Student: The target is an EthD domain-containing protein, or possibly one domain of it: MPRSFFTLPLTALVVATACTKEAAPPPPAVQWAVIVLYNQPKDTAAFEKYYAEKHVPLFAAHAQEIGVTRAELVKFAVTIDGKAPTLYREADIRFASRDALERGIATPGGVTVLIGAKTN

The starting minibinder is: MSRAERRRFKRALRRAAKKGPIIVTFPTGEENADEPLTLVVDGEEFTLSYRDFQDVLDEMAREDGEERVER

The predicted pose of the binder on its target:
């Protein structure tokens, strides 16, 4: 390469508009769900009593505090023919973001609010 | 998710369900429902989307002689 008096062309390598990385507005948060699958309880009447009388009220009282934005509660079935179903109930609990979900789980008592203290 | 992976996942869910409640997390929303994630169930890894997971739950309910009632 011939050496010349002139510096190489100043292709100002716009290398690091890295500033935009730090200043970029966060993208819209992706909503996240915690899904709890409750296995078949030993005593369905006792489970339903605890769920209705203790767990649901606890959830209603604290859900917003731990960051829950929505919840859907589903029942698979009641055992009626002697078969033991694998799953009994499902809770689909929504958070505004993954970070909100993680903070909710990390909140003291948050897991108990989400899942319940006594599932069987 | 392949047929074989689906069967392995269902077996893992059934084993985990014998031990207690199962807890999983997924991104939600229409644009994320097909986004695959890696989960660990009963010590085994699985890669599936929220939609795949919901389909498996429906299939497990049918296998158990149940119907999933409105979510």
């Amino acid at each position: 390469m011939p050496r010349s008096f002139f510096t190489l062309p100043l292709t100002a390598l716009v290398v690091a508009t890295a500033c935009t990385k730090e200043a970029a507005p966060p993208p819209p948060a992706v909503q996240w769900a915690v899904i709890v699958l409750y296995n078949q309880p030993k005593d369905t009447a006792a489970f339903e009593k605890y769920y209705a009388e203790k767990h649901v009220p606890l959830f209603a009282a604290h859900a917003q505090e731990i960051g829950v934005t929505r919840a859907e509660l589903v029942k698979f079935a009641v055992t009626i023919d002697g078969k033991a179903p694998t799953l009994y109930r499902e809770a689909d609990i929504r958070f505004a973001s993954r970070d909100a979900l993680e903070r909710g789980i990390a909140t003291p008592g948050g897991v108990t609010v989400l899942i319940g203290a006594k599932t069987n | 998710m392949s047929r074989a992976e689906r069967r392995r996942f269902k077996r893992a869910l059934r084993r985990a369900a014998k031990k207690g409640p199962i807890i999983v997390t997924f991104p939600t929303g229409e644009e994320n429902a097909d986004e695959p994630l890696t989960l660990v169930v009963d010590g085994e890894e699985f890669t599936l989307s929220y939609r795949d997971f919901q389909d498996v739950l429906d299939e497990m309910a049918r296998e158990d002689g149940e119907e999933r009632v409105e979510r």

How does it sit?

Tutor: The structures here are predicted, and every effect is computed from them, not measured. The binder's first strand pairs with a target strand: I22, V24 and F26 form backbone hydrogen bonds with target L37, I35 and A33. Its second helix lays F53 against target I35 and L37, and D64 against target P85 and T86. Its tail runs past target K75 and F76.

Student: What happens to binding in the first trial, with I22P+N32D?

Tutor: It is predicted to get far weaker, so the start remains the current lead. Originally, I22 pairs with and rests against target L37, while N32 only grazes target V30. The variant cannot be placed reliably. Proline lacks a backbone NH and may break the strand pairing, though neither mutation is tested alone.

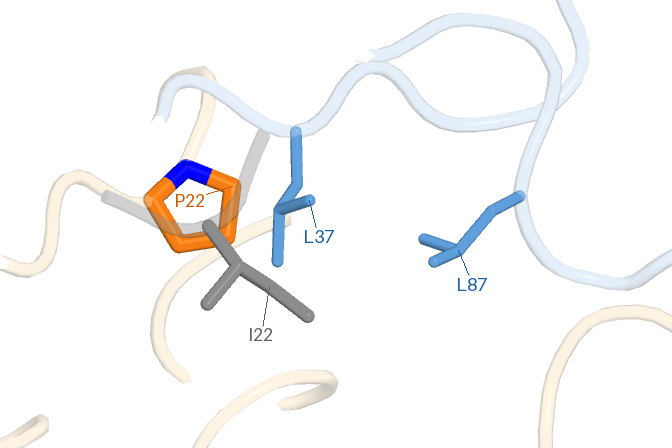
I22P near target L37 and L87, with the old side chain gray, the new one orange and target residues blue. Each close-up shows one of several predicted models, with close polar atoms joined by dashes; the discussion ignores those that don't recur across predictions.

Student: Where does V24L+L37S belong: stronger binder, weaker binder or no change?

Tutor: Stronger, by prediction, and it becomes the current lead. L24 keeps the backbone bond to target I35 but loses its packing there, and S37 gives up target W32. Meanwhile F26 gains target I35 and M60 gains target L87, so the benefit may be indirect.

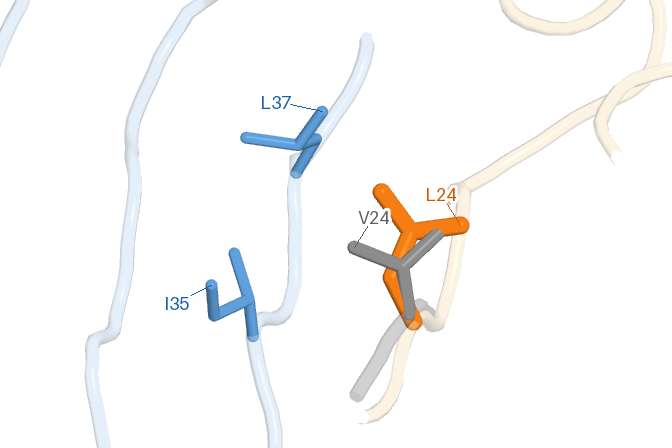
V24L beside target I35 and L37.

Student: Does E66I do anything to binding at all?

Tutor: Yes, it strengthens predicted binding and is carried forward. In the current lead, E66 has no stable partner. Isoleucine nestles against target F76, A77 and P85, a nonpolar patch that probably suits it better than a charge.

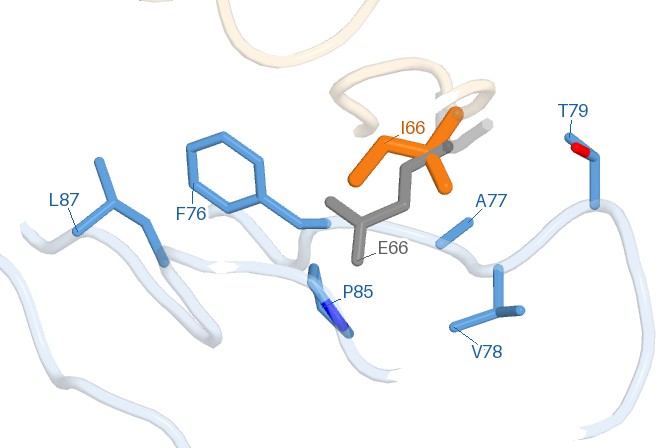
E66I among target F76, A77 and P85.

Student: Does binding get worse or better with L39N+R68F?

Tutor: Better, the prediction says, and both mutations stay. Binder position 39 has no steady contact either way. F68 still touches target F76 but gives up arginine's contact with target V74 and salt bridge to target E90. Elsewhere, I23 gains target V36 while P21 loses target Y38, among other shifts. These mixed changes don't readily explain the gain.

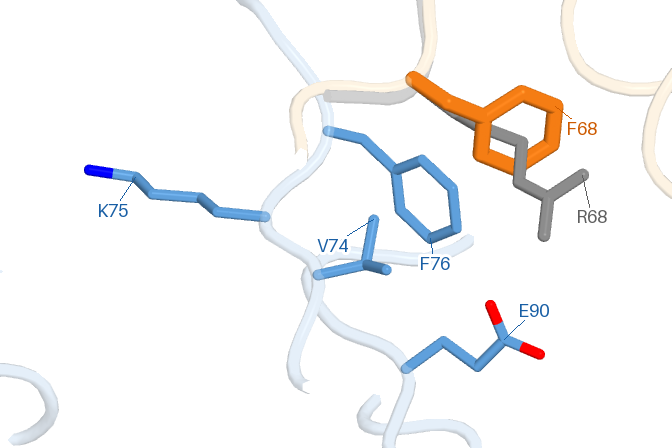
R68F with target V74, F76 and E90.

Student: Does L24M undermine what the current lead does well?

Tutor: No, it is predicted to keep pace, so L24 stays. Methionine preserves the backbone bond and adds packing against target I35 and L37, perhaps offset by I23 losing target V36.

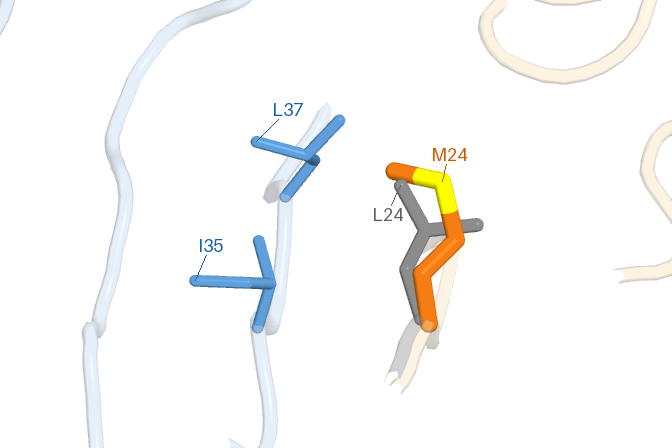
L24M beside target I35 and L37.

Student: How would binding shift with F26I+R71W?

Tutor: It is expected to weaken, so neither is kept. I26 retains the backbone bond to target A33 but loses phenylalanine's reach to target I35. R71 rests on target L73, which tryptophan only brushes. Either loss could matter.

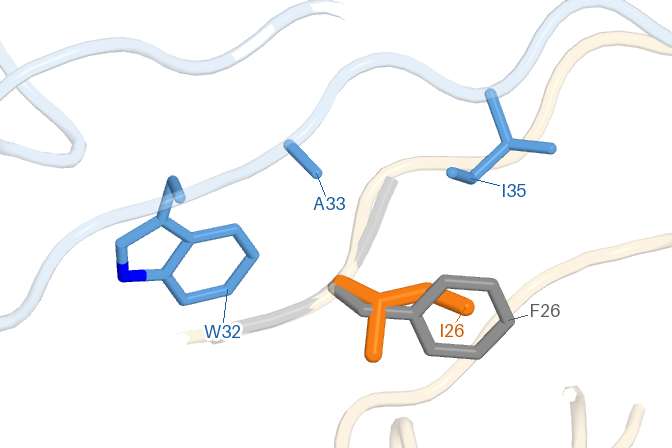
F26I with target W32, A33 and I35.

Student: What happens if we go with E67L?

Tutor: Predicted binding improves, making this the current lead. E67's backbone bond to target A77 gives way to leucine packing against target T79. F68 now makes that backbone bond, suggesting that the tail slips along by one residue. The new fit may also benefit from P21, M60 and V69 meeting target Y38, L87 and V74, respectively.

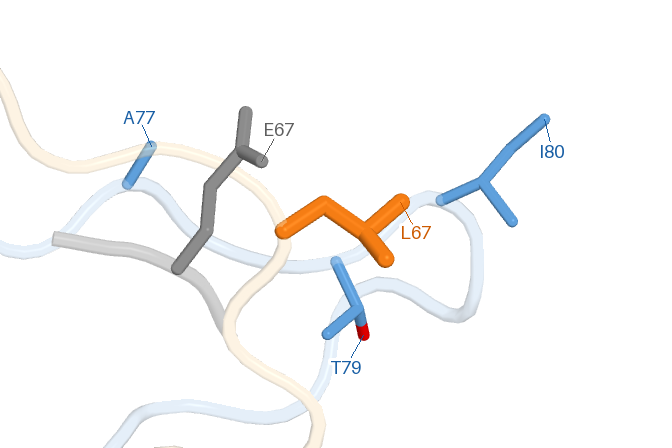
E67L near target A77, T79 and I80.

Student: Sort I66A+F68E for me: stronger, weaker or unchanged?

Tutor: Weaker, as modelled, and it is set aside. I66 lies against target F76 and P85, and F68 against target A77, whereas both replacements merely skim the surface, and the backbone bond at binder position 68 disappears. Removing nonpolar bulk probably loosens the tail.

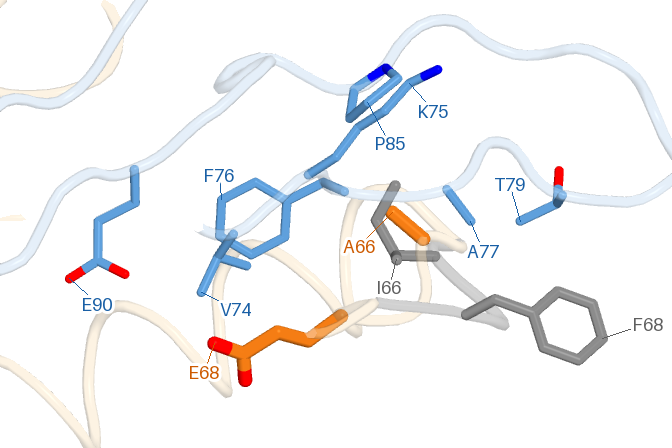
I66A+F68E near target F76, A77 and P85, with the old binder laid onto the new pose.

Student: Does F53L+F68R have any effect?

Tutor: Yes, it weakens computed binding, and the current lead stands. L53 keeps target I35 but loses target L37. Arginine at binder position 68 loses both the packing and the backbone bond with target A77. This trial alone cannot apportion the cost.

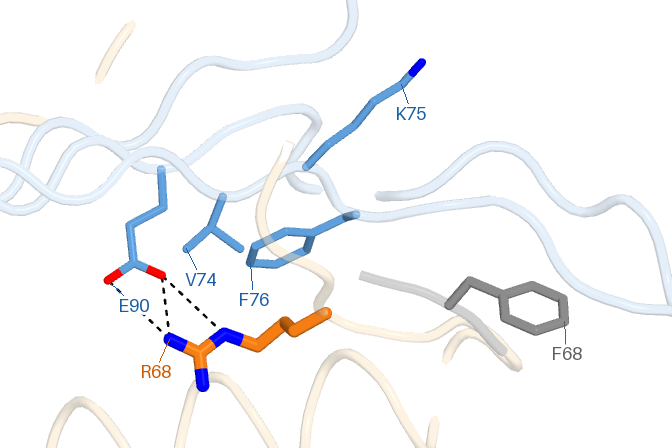
F68R near target K75 and F76, with the old binder laid onto the new pose.

Student: Is binding worse or better with T28Y?

Tutor: Worse, according to the prediction, so T28 stays. Tyrosine keeps threonine's contacts with target Q31, W32 and R94, adding packing with target A33 and a hydrogen bond to target R94. However, R14, I23 and N32 lose their packing against target T86, V36 and V30. The larger ring may nudge the binder out of position.

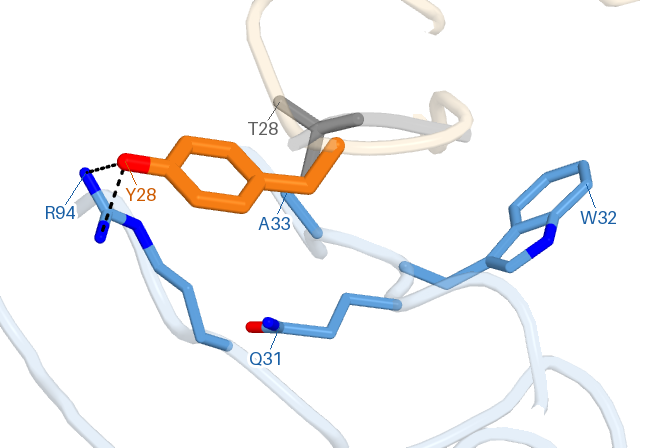
T28Y among target Q31, W32, A33 and R94.

Student: Does P21S undercut the current lead?

Tutor: No, it holds level in the prediction, and is not adopted. Proline leans on target Y38, while serine hardly reaches it, so that contact seems dispensable.

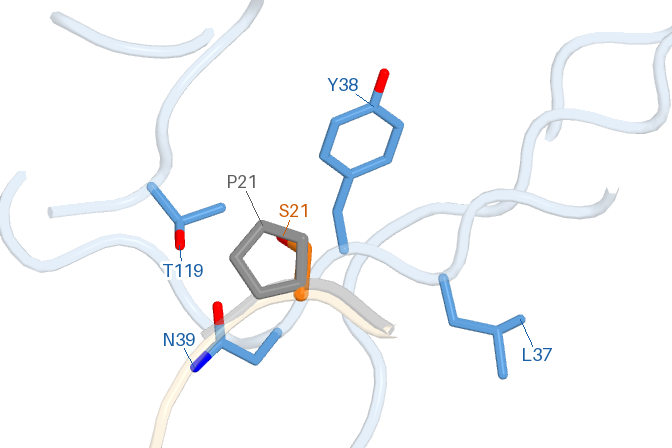
P21S near target L37, Y38 and N39.

Student: How would binding shift if the binder took on Q54H?

Tutor: It is not expected to shift, so Q54 stays. Glutamine only grazes target E90 and D92. Histidine hydrogen-bonds to the former, but M60 and V69 lose target L87 and V74, possibly cancelling any benefit.

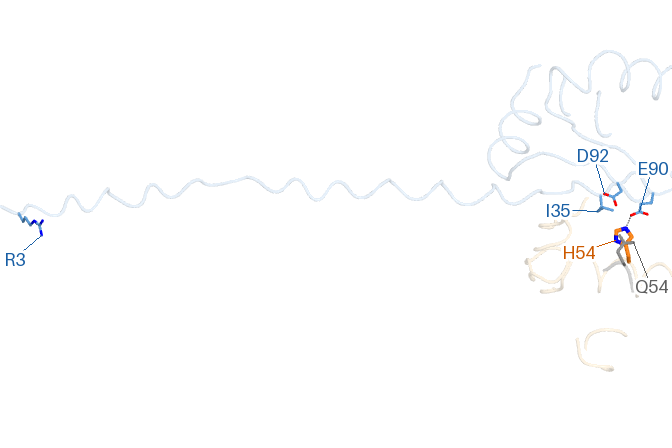
Q54H with target E90 and D92.

Student: What happens to binding with F53S?

Tutor: Nothing much is predicted, and the current lead stays. Serine abandons phenylalanine's packing against target I35 and L37, though Y50 and A61 may compensate by reaching target A33 and F76. This tolerance suggests that F68R was the costlier half of F53L+F68R.

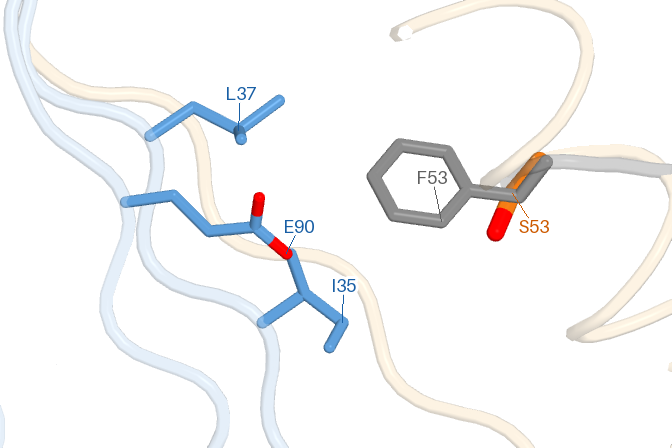
F53S near target I35 and L37.

Student: Which bin takes D64I: stronger, weaker or no change?

Tutor: Weaker, by prediction, so D64 is retained. Aspartate hydrogen-bonds to both the backbone and side chain of target T86. Isoleucine keeps target P85 and adds target T79, but its side chain cannot make those bonds, and R14 and M60 also let go of target T86. Aspartate appears to hold this cluster together.

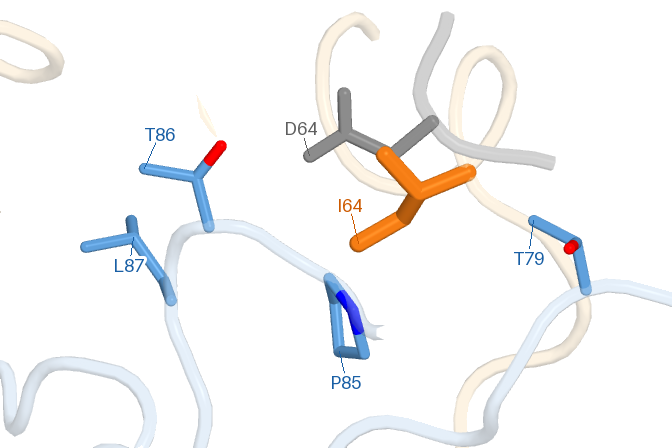
D64I among target T79, P85 and T86.

Student: Does T25V+F26M do anything to binding?

Tutor: Not really; it is modelled as neutral and left behind. V25 keeps target W32 and L101 but loses target V34. M26 preserves the backbone bond to target A33 and the packing against target I35. Both look like adequate stand-ins.

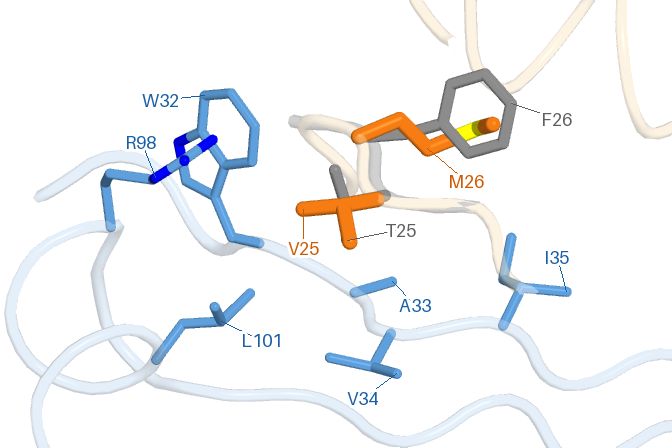
T25V+F26M with target W32, V34, I35 and L101.

Student: Does F26M+I66V make binding worse or better?

Tutor: Most likely neither, going by the prediction, so the current lead holds. This time M26 keeps its backbone bond without packing against target I35, so that contact's loss may not explain F26I+R71W. V66 loses target P85 but retains target F76, which may be enough.

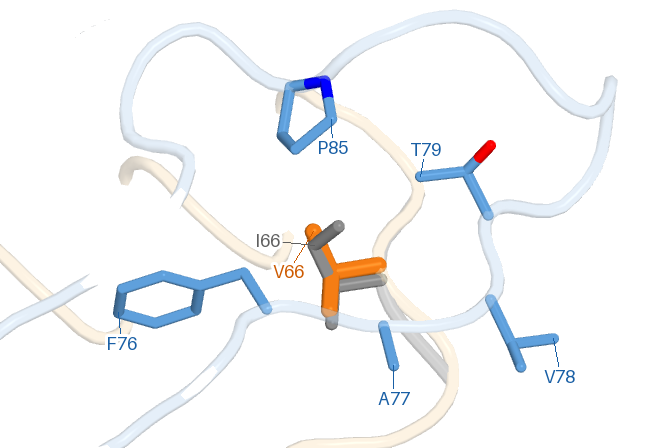
I66V near target F76 and P85.

Student: Does Q54K undermine what already works?

Tutor: No, predicted binding keeps pace, and Q54 again stays. Unlike glutamine, lysine forms salt bridges with target E90 and D92, while M60 loses target L87. Pairing charges may only just repay the cost of taking them out of water.

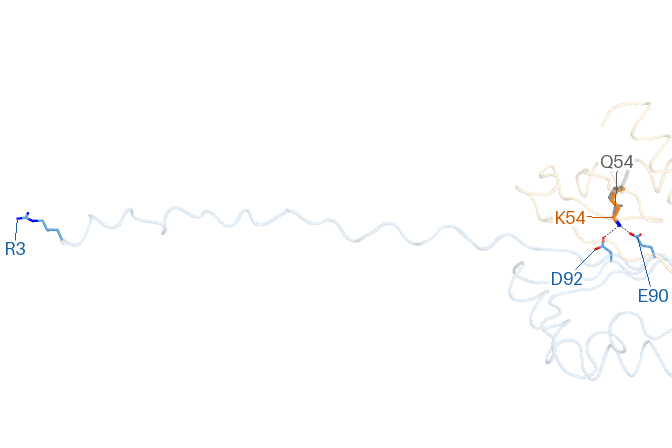
Q54K with target R3, E90 and D92.

Student: Which design is best overall?

Tutor: The one carrying V24L+L37S+L39N+E66I+E67L+R68F. It is predicted to bind far better than the start, with a confidently modelled interface.

Its sequence is: MSRAERRRFKRALRRAAKKGPIILTFPTGEENADEPSTNVVDGEEFTLSYRDFQDVLDEMAREDGILFVER

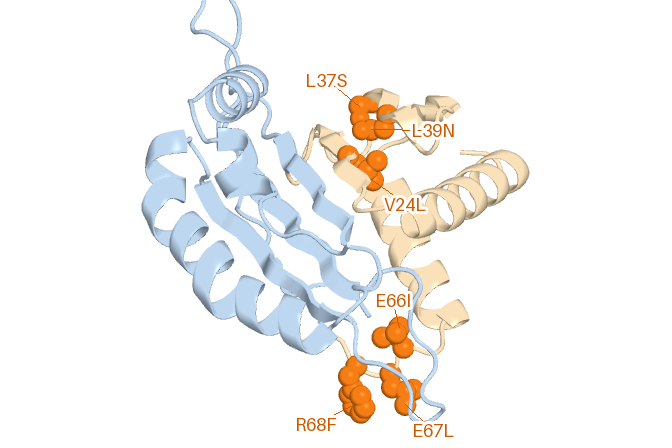
The final complex, with the target pale blue, the binder pale orange and side chains that differ from the start as orange spheres.

Student: What does this target want from a binder?

Tutor: The predictions favor a strand whose positions 22, 24 and 26 pair with the backbone of target L37, I35 and A33. Nonpolar side chains suit it, with methionine tolerated at 24 and 26. They also favor a nonpolar tail: I66 against target F76 and P85, L67 against target T79, and F68 against target A77. The first two help as single mutations, while the case for F68 rests on paired ones. Just before the tail, they prefer polar D64, bonded to target T86.

They argue against isoleucine at binder position 64, a bulky ring at 28, stripping the tail's nonpolar side chains and, probably, proline at 22. Binder positions 21 and 53 tolerate serine, and extra polar bonds from 54 bring no predicted gain. An added contact is best judged by what happens across the whole interface.